# Substitutions in a nanobody against a carboxymuconolactone decarboxylase family protein

The target was a carboxymuconolactone decarboxylase family protein from Bacteroidota.

Target sequence: MNNNSLQTFVDEAPEVQKAYAEFIKSLIADKGLDNKTKQLIYIGMKMIADDERAVKMHVLMAKNTGATRDEVKTTVLLGLSVIGMKAVSKYLPLVLESFDEN

Starting nanobody, numbered sequentially along the chain: QVQLQESGGGLVQAGGSLRLSCAASGRTDSLFFMGWFRQAPGKEREFVTAIFYNGEVLNYADSVKGRFTISRDNAKNTAYLQMNSLKPEDTAVYYCAGSLDFFGGYEEDYVYWGQGTQVTVSS

Folding the sequences together gives this model.
């Protein structure tokens, strides 16, 4: 979801948007996994979805919650078994550059 | 249905400090990030910093790291930008912005915008 669609979402469906925001807050608050682990999982899921912007944001959030460079690297490397060489050719450099710049 | 109002801008000498405030009203319970952007004359608007609803700071632009501090008071629905050791290159219109998504690192993540407050740093 990009920023053009977020304004439309709010304008056209404010009550649905409000419910969606509360749903997301519930996921953030869920205690089944710590915040670092959730961010690493999101990096993996958004890489599979081929969403570069989301991957970069989750790398930043992972680092802010204590993820190491090796943890982020391994998260991306797991993608080799799912999406093949795209995990390495596209996402490994993207993710490591994002981690190092912050 | 969120309205953002900046305050605290003005003229200050280099080395001085200012504290900007951004008061949010309306449906503020949907704001995930509150952020600060700035636009110097003839330049594109740039990200300064943002703070998540739980109080975690996302990051600071490199040009302001160590000098600016963002904070948030959820009881007052207000974000603050403490600007210390100001330099002439900090001169800009400062905009408060609000995000409805857990993304807040880019300008396009922000749906609501204030009118801006001028900060002028004289040498």

All structures and binding effects described here were computed, and none were measured.

## L100→V

Binder residue L100, in CDR3, had no assignable contacts because the starting nanobody could not be placed reliably on the target. In simulations of the complex, the valine variant was predicted to bind more favorably and became the template, the design on which further substitutions were made. V100 packed against target V10 and Q17, with a backbone hydrogen bond to Q17. The shorter side chain probably let the loop settle against the helices.

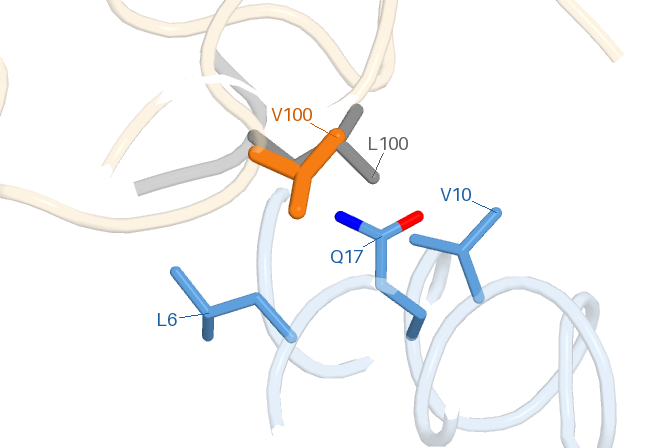
L100→V beside target L6, V10 and Q17, with the old side chain gray, the new one orange and target residues blue. Throughout, dashed lines are the polar contacts of just the one model drawn; the description keeps to bonds found in a majority of the models.

## E108→Q

E108 in CDR3 formed a salt bridge with target R53. Compared with the template, the glutamine variant showed essentially no change in predicted affinity and was not kept. Q108 still lay against R53, and both it and binder Y110 gained backbone hydrogen bonds to target N4, perhaps offsetting the lost charge pair.

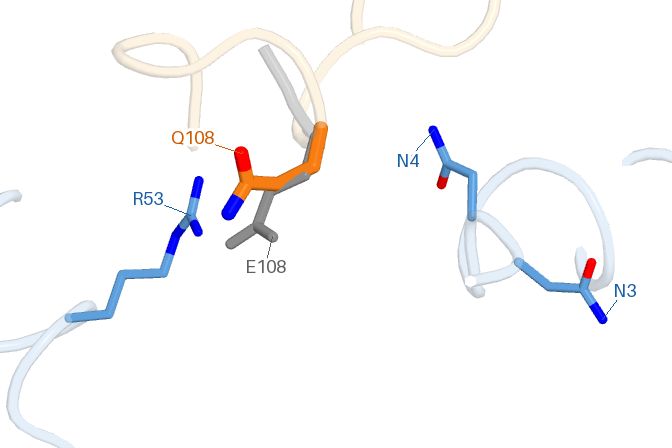
E108→Q with target N3, N4 and R53.

## L31→I

L31 in CDR1 made a backbone hydrogen bond to target K25. Given isoleucine, the variant was expected to roughly equal the template, so leucine stayed. The bond survived, as suits a main-chain interaction. Elsewhere, binder V100 picked up target L6, while binder R27 left target K18.

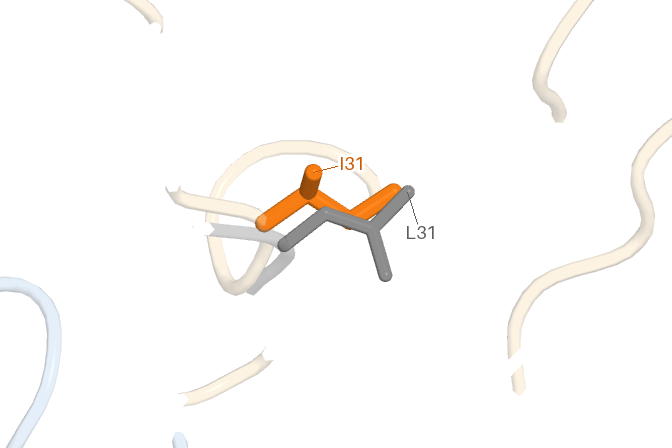
L31→I, with no target residue near enough to draw.

## S30→Y

S30 in CDR1 made a backbone hydrogen bond to target Q17. For tyrosine, the computed verdict was unfavorable, and serine was retained. The nanobody no longer had a well-defined placement, possibly because a large ring could not fit so close to the target helix.

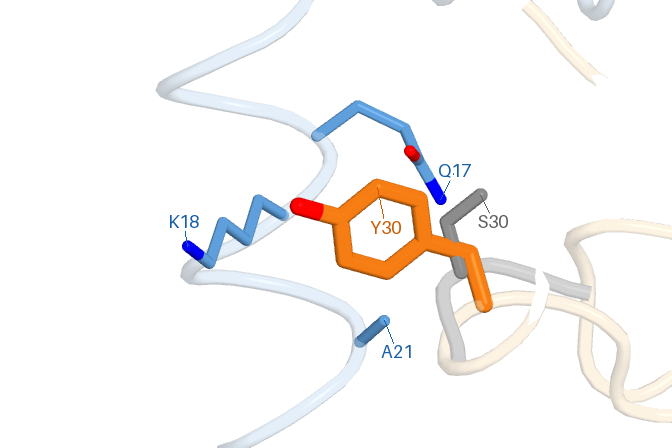
S30→Y with target Q17, K18 and A21.

## E56→D

E56 in CDR2 only grazed target N35 and T65. With aspartate, modelled binding stayed about where it was, and the template stood. D56 made no lasting contact, while binder V100 gained target L6. Shortening a marginal side chain while keeping its charge apparently cost little.

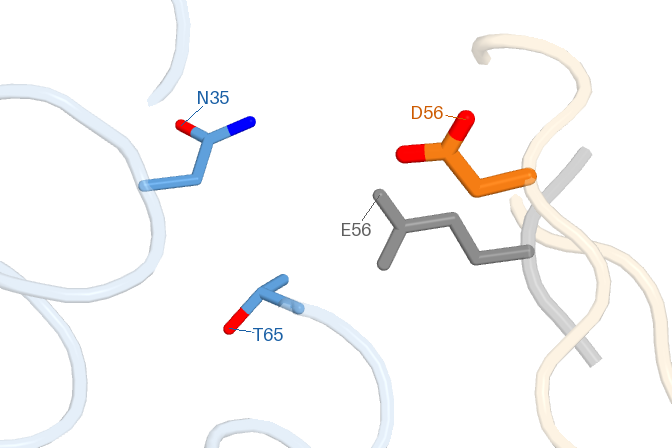
E56→D with target N35 and T65.

## F103→I

F103 in CDR3 rested on target A54, M57 and H58. In the simulated complex, the isoleucine variant was predicted to bind more favorably and became the template. I103 kept A54 and M57 but gave up H58. Binder F102 and E108 gained packing against target Y42 and R53, respectively, while binder R27 lost target K18. A compact hydrophobic residue may have let its neighbors seat better.

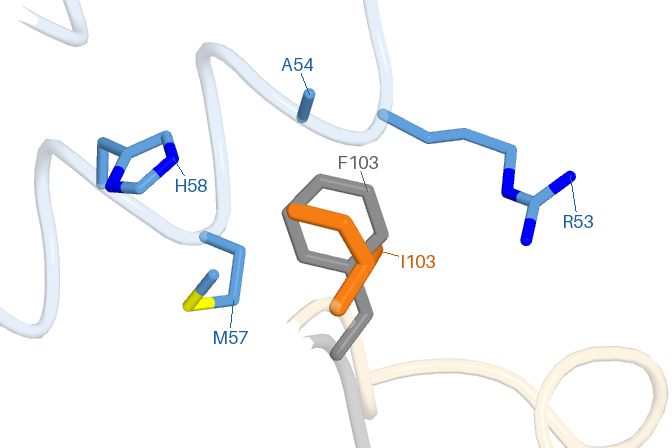
F103→I with target R53, A54, M57 and H58.

## F32→Y

F32 in CDR1 lay against target A21, I24 and K25. Relative to the template, the tyrosine variant showed a large loss of predicted affinity and was dropped. No reliable binding geometry remained. The ring had occupied a largely nonpolar patch, where an added hydroxyl probably found neither room nor a partner.

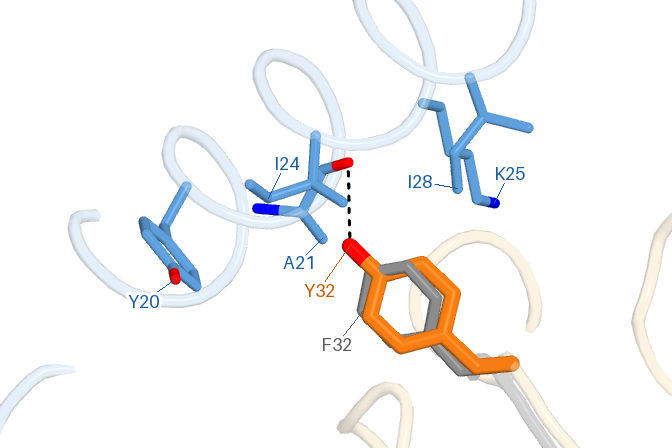
F32→Y with target Y20, A21, I24, K25 and I28.

## F102→Y

F102 in CDR3 contacted target I24, Y42 and H58. Given tyrosine, the variant was expected to surpass the template, and it was carried forward. Y102 kept I24 and H58 and hydrogen-bonded to target K46, while binder F33 gained target M57. This site evidently offered both packing for the ring and a polar partner for its tip.

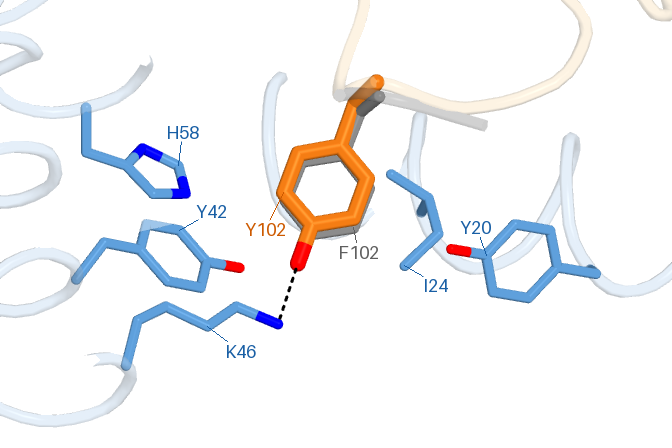
F102→Y with target Y20, I24, Y42, K46 and H58.

## V100→L

V100 now sat among target L6, V10 and Q17, with its backbone hydrogen bond to Q17. For the return to leucine, the computed verdict was strongly unfavorable, and valine stayed. L100 touched only V10. CDR1 also lost the R27 salt bridge to target E15 and the backbone bonds from S30 and L31, suggesting that the longer side chain displaced more than its own loop.

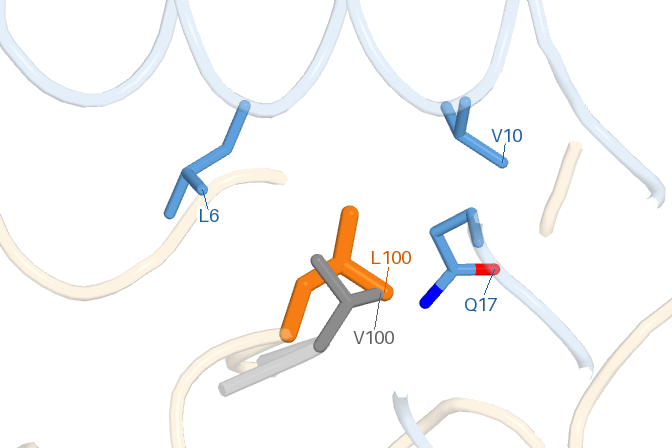
V100→L with target L6, V10 and Q17.

## G105→M

G105 in CDR3 had no persistent contact with the target. With methionine, predicted binding improved, and this variant became the template. M105 reached target K56, M57 and L60, although binder L58 lost its contact with M57. The flexible, nonpolar side chain probably covered hydrophobic surface that glycine had left unused.

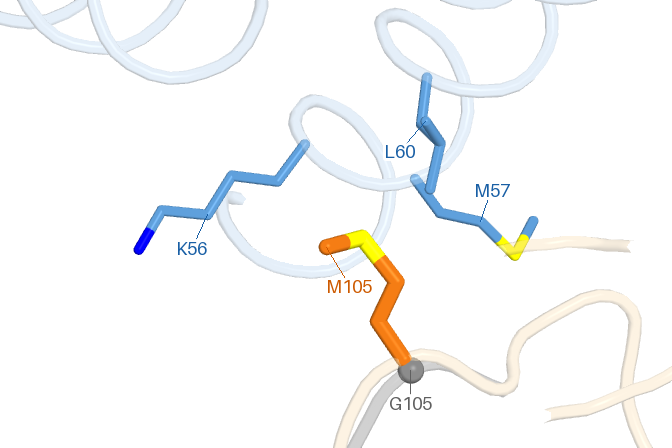
G105→M with target K56, M57 and L60.

## Y110→P

Y110 in CDR3 did not consistently touch the target. In simulations, the proline variant was predicted to bind far less favorably and was set aside. P110 made a backbone hydrogen bond to target N4, and binder D101 and Y106 gained target R53 and M57, respectively. However, binder S30 and L31 lost their backbone bonds, and F33 came off target M57. Proline's constrained backbone may have reshaped CDR3 at the expense of CDR1.

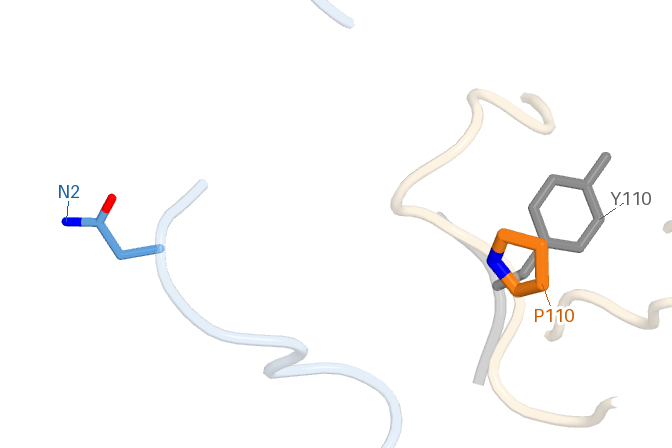
Y110→P with target N2.

## L31→I in the later template

Binder L31 still held target K25 through a backbone hydrogen bond. Against this template, isoleucine produced no appreciable change in predicted affinity and was not adopted. The bond again persisted, suggesting that the main chain mattered more here than side-chain branching.

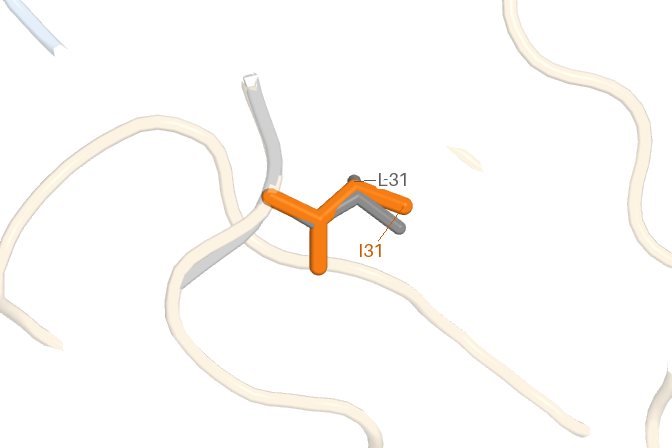
L31→I, with no target residue close enough to show.

## I103→E

Binder I103 packed against target R53, A54 and M57. Given glutamate, the variant was expected to fall short of the template, so isoleucine remained. E103 made a salt bridge to target K46 and a hydrogen bond to H58, but lay near the like-charged target D51. Binder F33, V100 and D101 also lost interactions. The new polar contacts apparently did not repay leaving the hydrophobic patch.

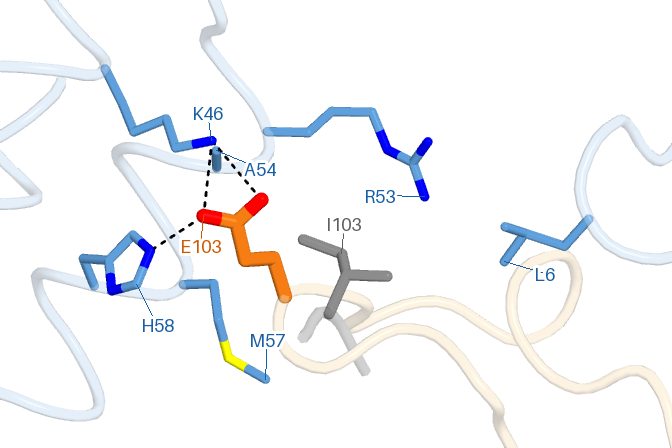
I103→E with target L6, K46, R53, A54, M57 and H58.

## D109→S

D109 in CDR3 formed a salt bridge with target R53. The computed verdict on serine was strongly unfavorable, and aspartate was kept. S109 merely brushed target L6. Binder V100 and D101 lost their hydrogen bonds to target Q17 and Y20, and binder F33 left target M61. The charge pair probably helped anchor the whole loop.

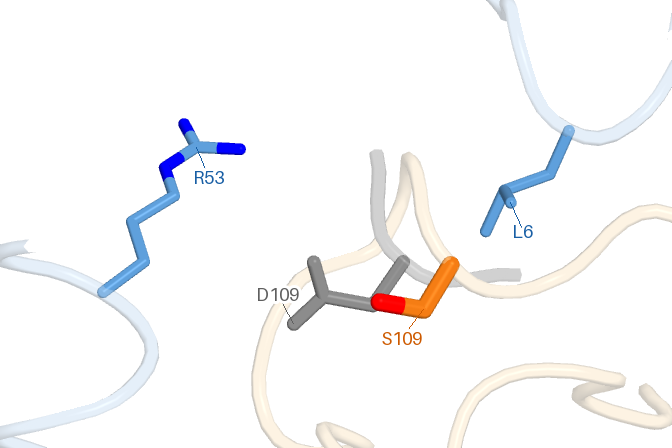
D109→S with target L6 and R53.

## V100→F

Binder V100 nestled against target L6, V10 and Q17. With phenylalanine, modelled binding became much worse, and the template was unchanged. F100 retained those neighbors and added target F9 and Y20, but its backbone bond to Q17 disappeared, as did that of binder S30. Binder Y102 also lost target I24. The ring seemed to gain local packing by wedging the surfaces apart.

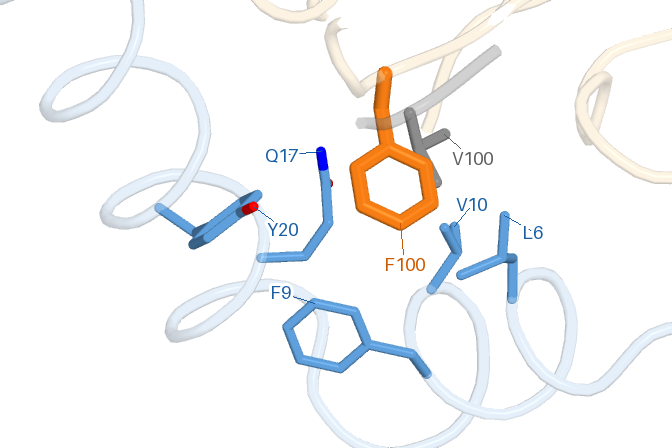
V100→F with target L6, F9, V10, Q17 and Y20.

## F52→Y

F52 in CDR2 bridged target I28 and M61. In the simulated complex, the tyrosine variant was predicted to bind far less favorably and was discarded. Y52 kept only I28, and binder F33 also lost M61. Binder Y102 left target I28 and switched its hydrogen bond from target Q39 to K46. The added hydroxyl probably disturbed a shared hydrophobic cluster.

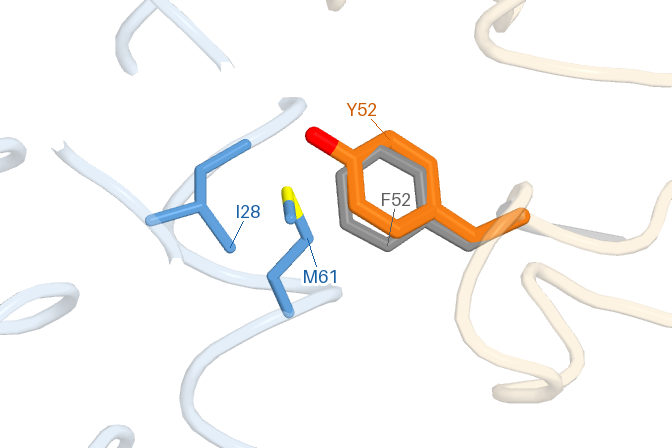
F52→Y with target I28 and M61.

## Y53→L

Y53 in CDR2 leaned on target K25 and I28. Compared with the template, the leucine variant showed a large drop in predicted affinity and was not kept. L53 touched the same residues, so local contacts did not explain the result. The CDR1 salt bridge and the S30 and L31 backbone bonds vanished, hinting that the ring had supported that loop.

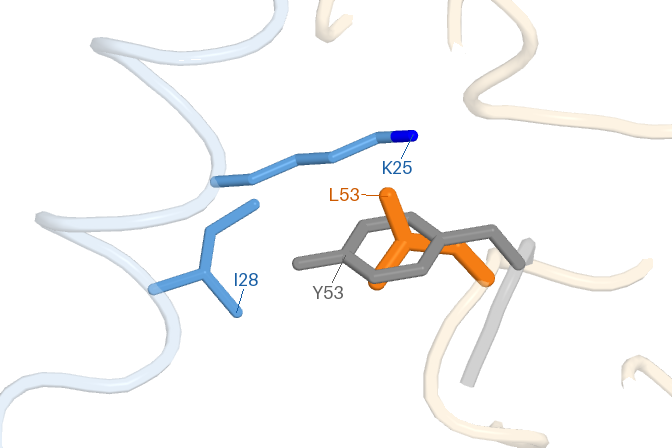
Y53→L with target K25 and I28.

## R27→K

R27 in CDR1 paired with target E15. Given lysine, the variant was expected to bind about as well as the template, and arginine stayed. K27 preserved the salt bridge, so either positive side chain appeared sufficient.

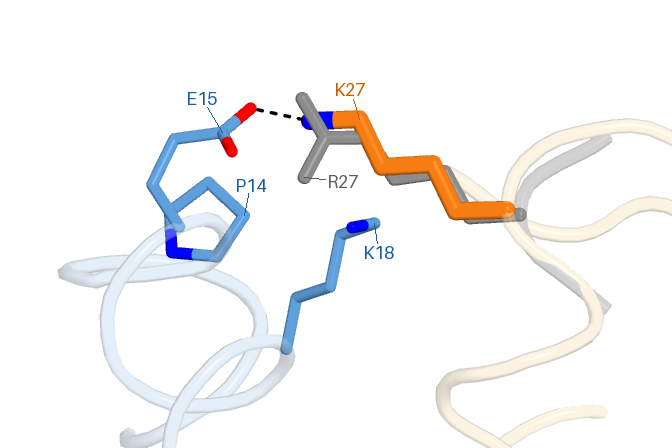
R27→K with target P14, E15 and K18.

## E56→Q

In this template, binder E56 hydrogen-bonded to target N35. The computed verdict on glutamine was unfavorable, and glutamate remained. Q56 instead lay against target M61 and bonded to its backbone. Binder F33 lost target M57, while binder Y102 traded target I28 and Q39 for K46. Since aspartate had been tolerated earlier, negative charge may have helped keep this residue away from the hydrophobic cluster.

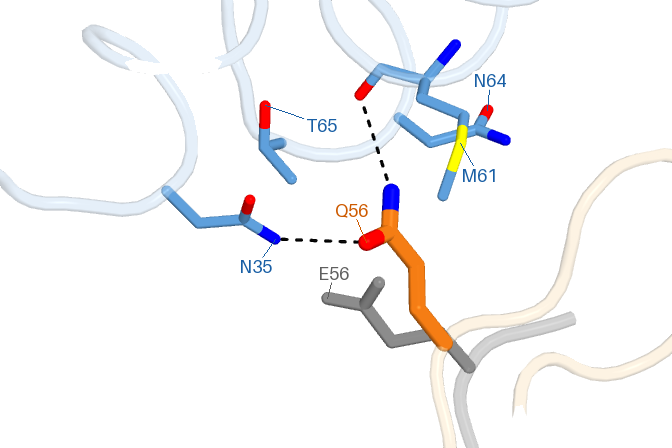
E56→Q with target N35, M61, N64 and T65.

## The design with L100→V, F102→Y, F103→I and G105→M

The best design carried these four substitutions. Its interface was modelled confidently, and it was predicted to bind far better than the starting nanobody.

Final sequence: QVQLQESGGGLVQAGGSLRLSCAASGRTDSLFFMGWFRQAPGKEREFVTAIFYNGEVLNYADSVKGRFTISRDNAKNTAYLQMNSLKPEDTAVYYCAGSVDYIGMYEEDYVYWGQGTQVTVSS

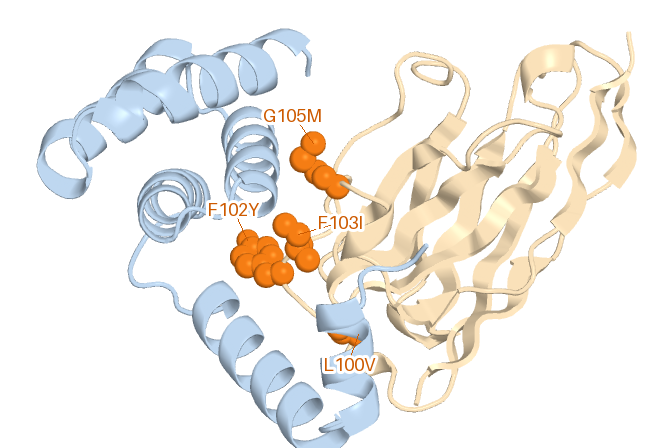
The final complex, with the target pale blue, the binder pale orange and the substituted side chains as orange spheres.

## What the predictions favored

The predictions favored a closely fitted CDR3. That meant small, branched V100 against target L6, V10 and Q17, and aliphatic I103 and M105 around target M57. It also meant Y102 packed among target I24, I28, Y42, M57, H58 and M61, with a hydrogen bond to Q39 in the final model. Acidic D109 was preferred opposite target R53, whereas the charge on binder E108 appeared dispensable.

In the other loops, the models favored phenylalanine at binder positions 32 and 52 and tyrosine at 53, covering target A21, I24, K25, I28 and M61. Either arginine or lysine served at binder position 27, and an acidic residue suited 56.

The substitutions to avoid, by these predictions, were extra bulk at binder 30 or 100, a hydroxyl on the rings at 32 or 52, leucine at 53, glutamate at 103 and proline at 110. Variants that gained local contacts while losing the backbone hydrogen bonds to target Q17 or K25 were consistently predicted to bind worse.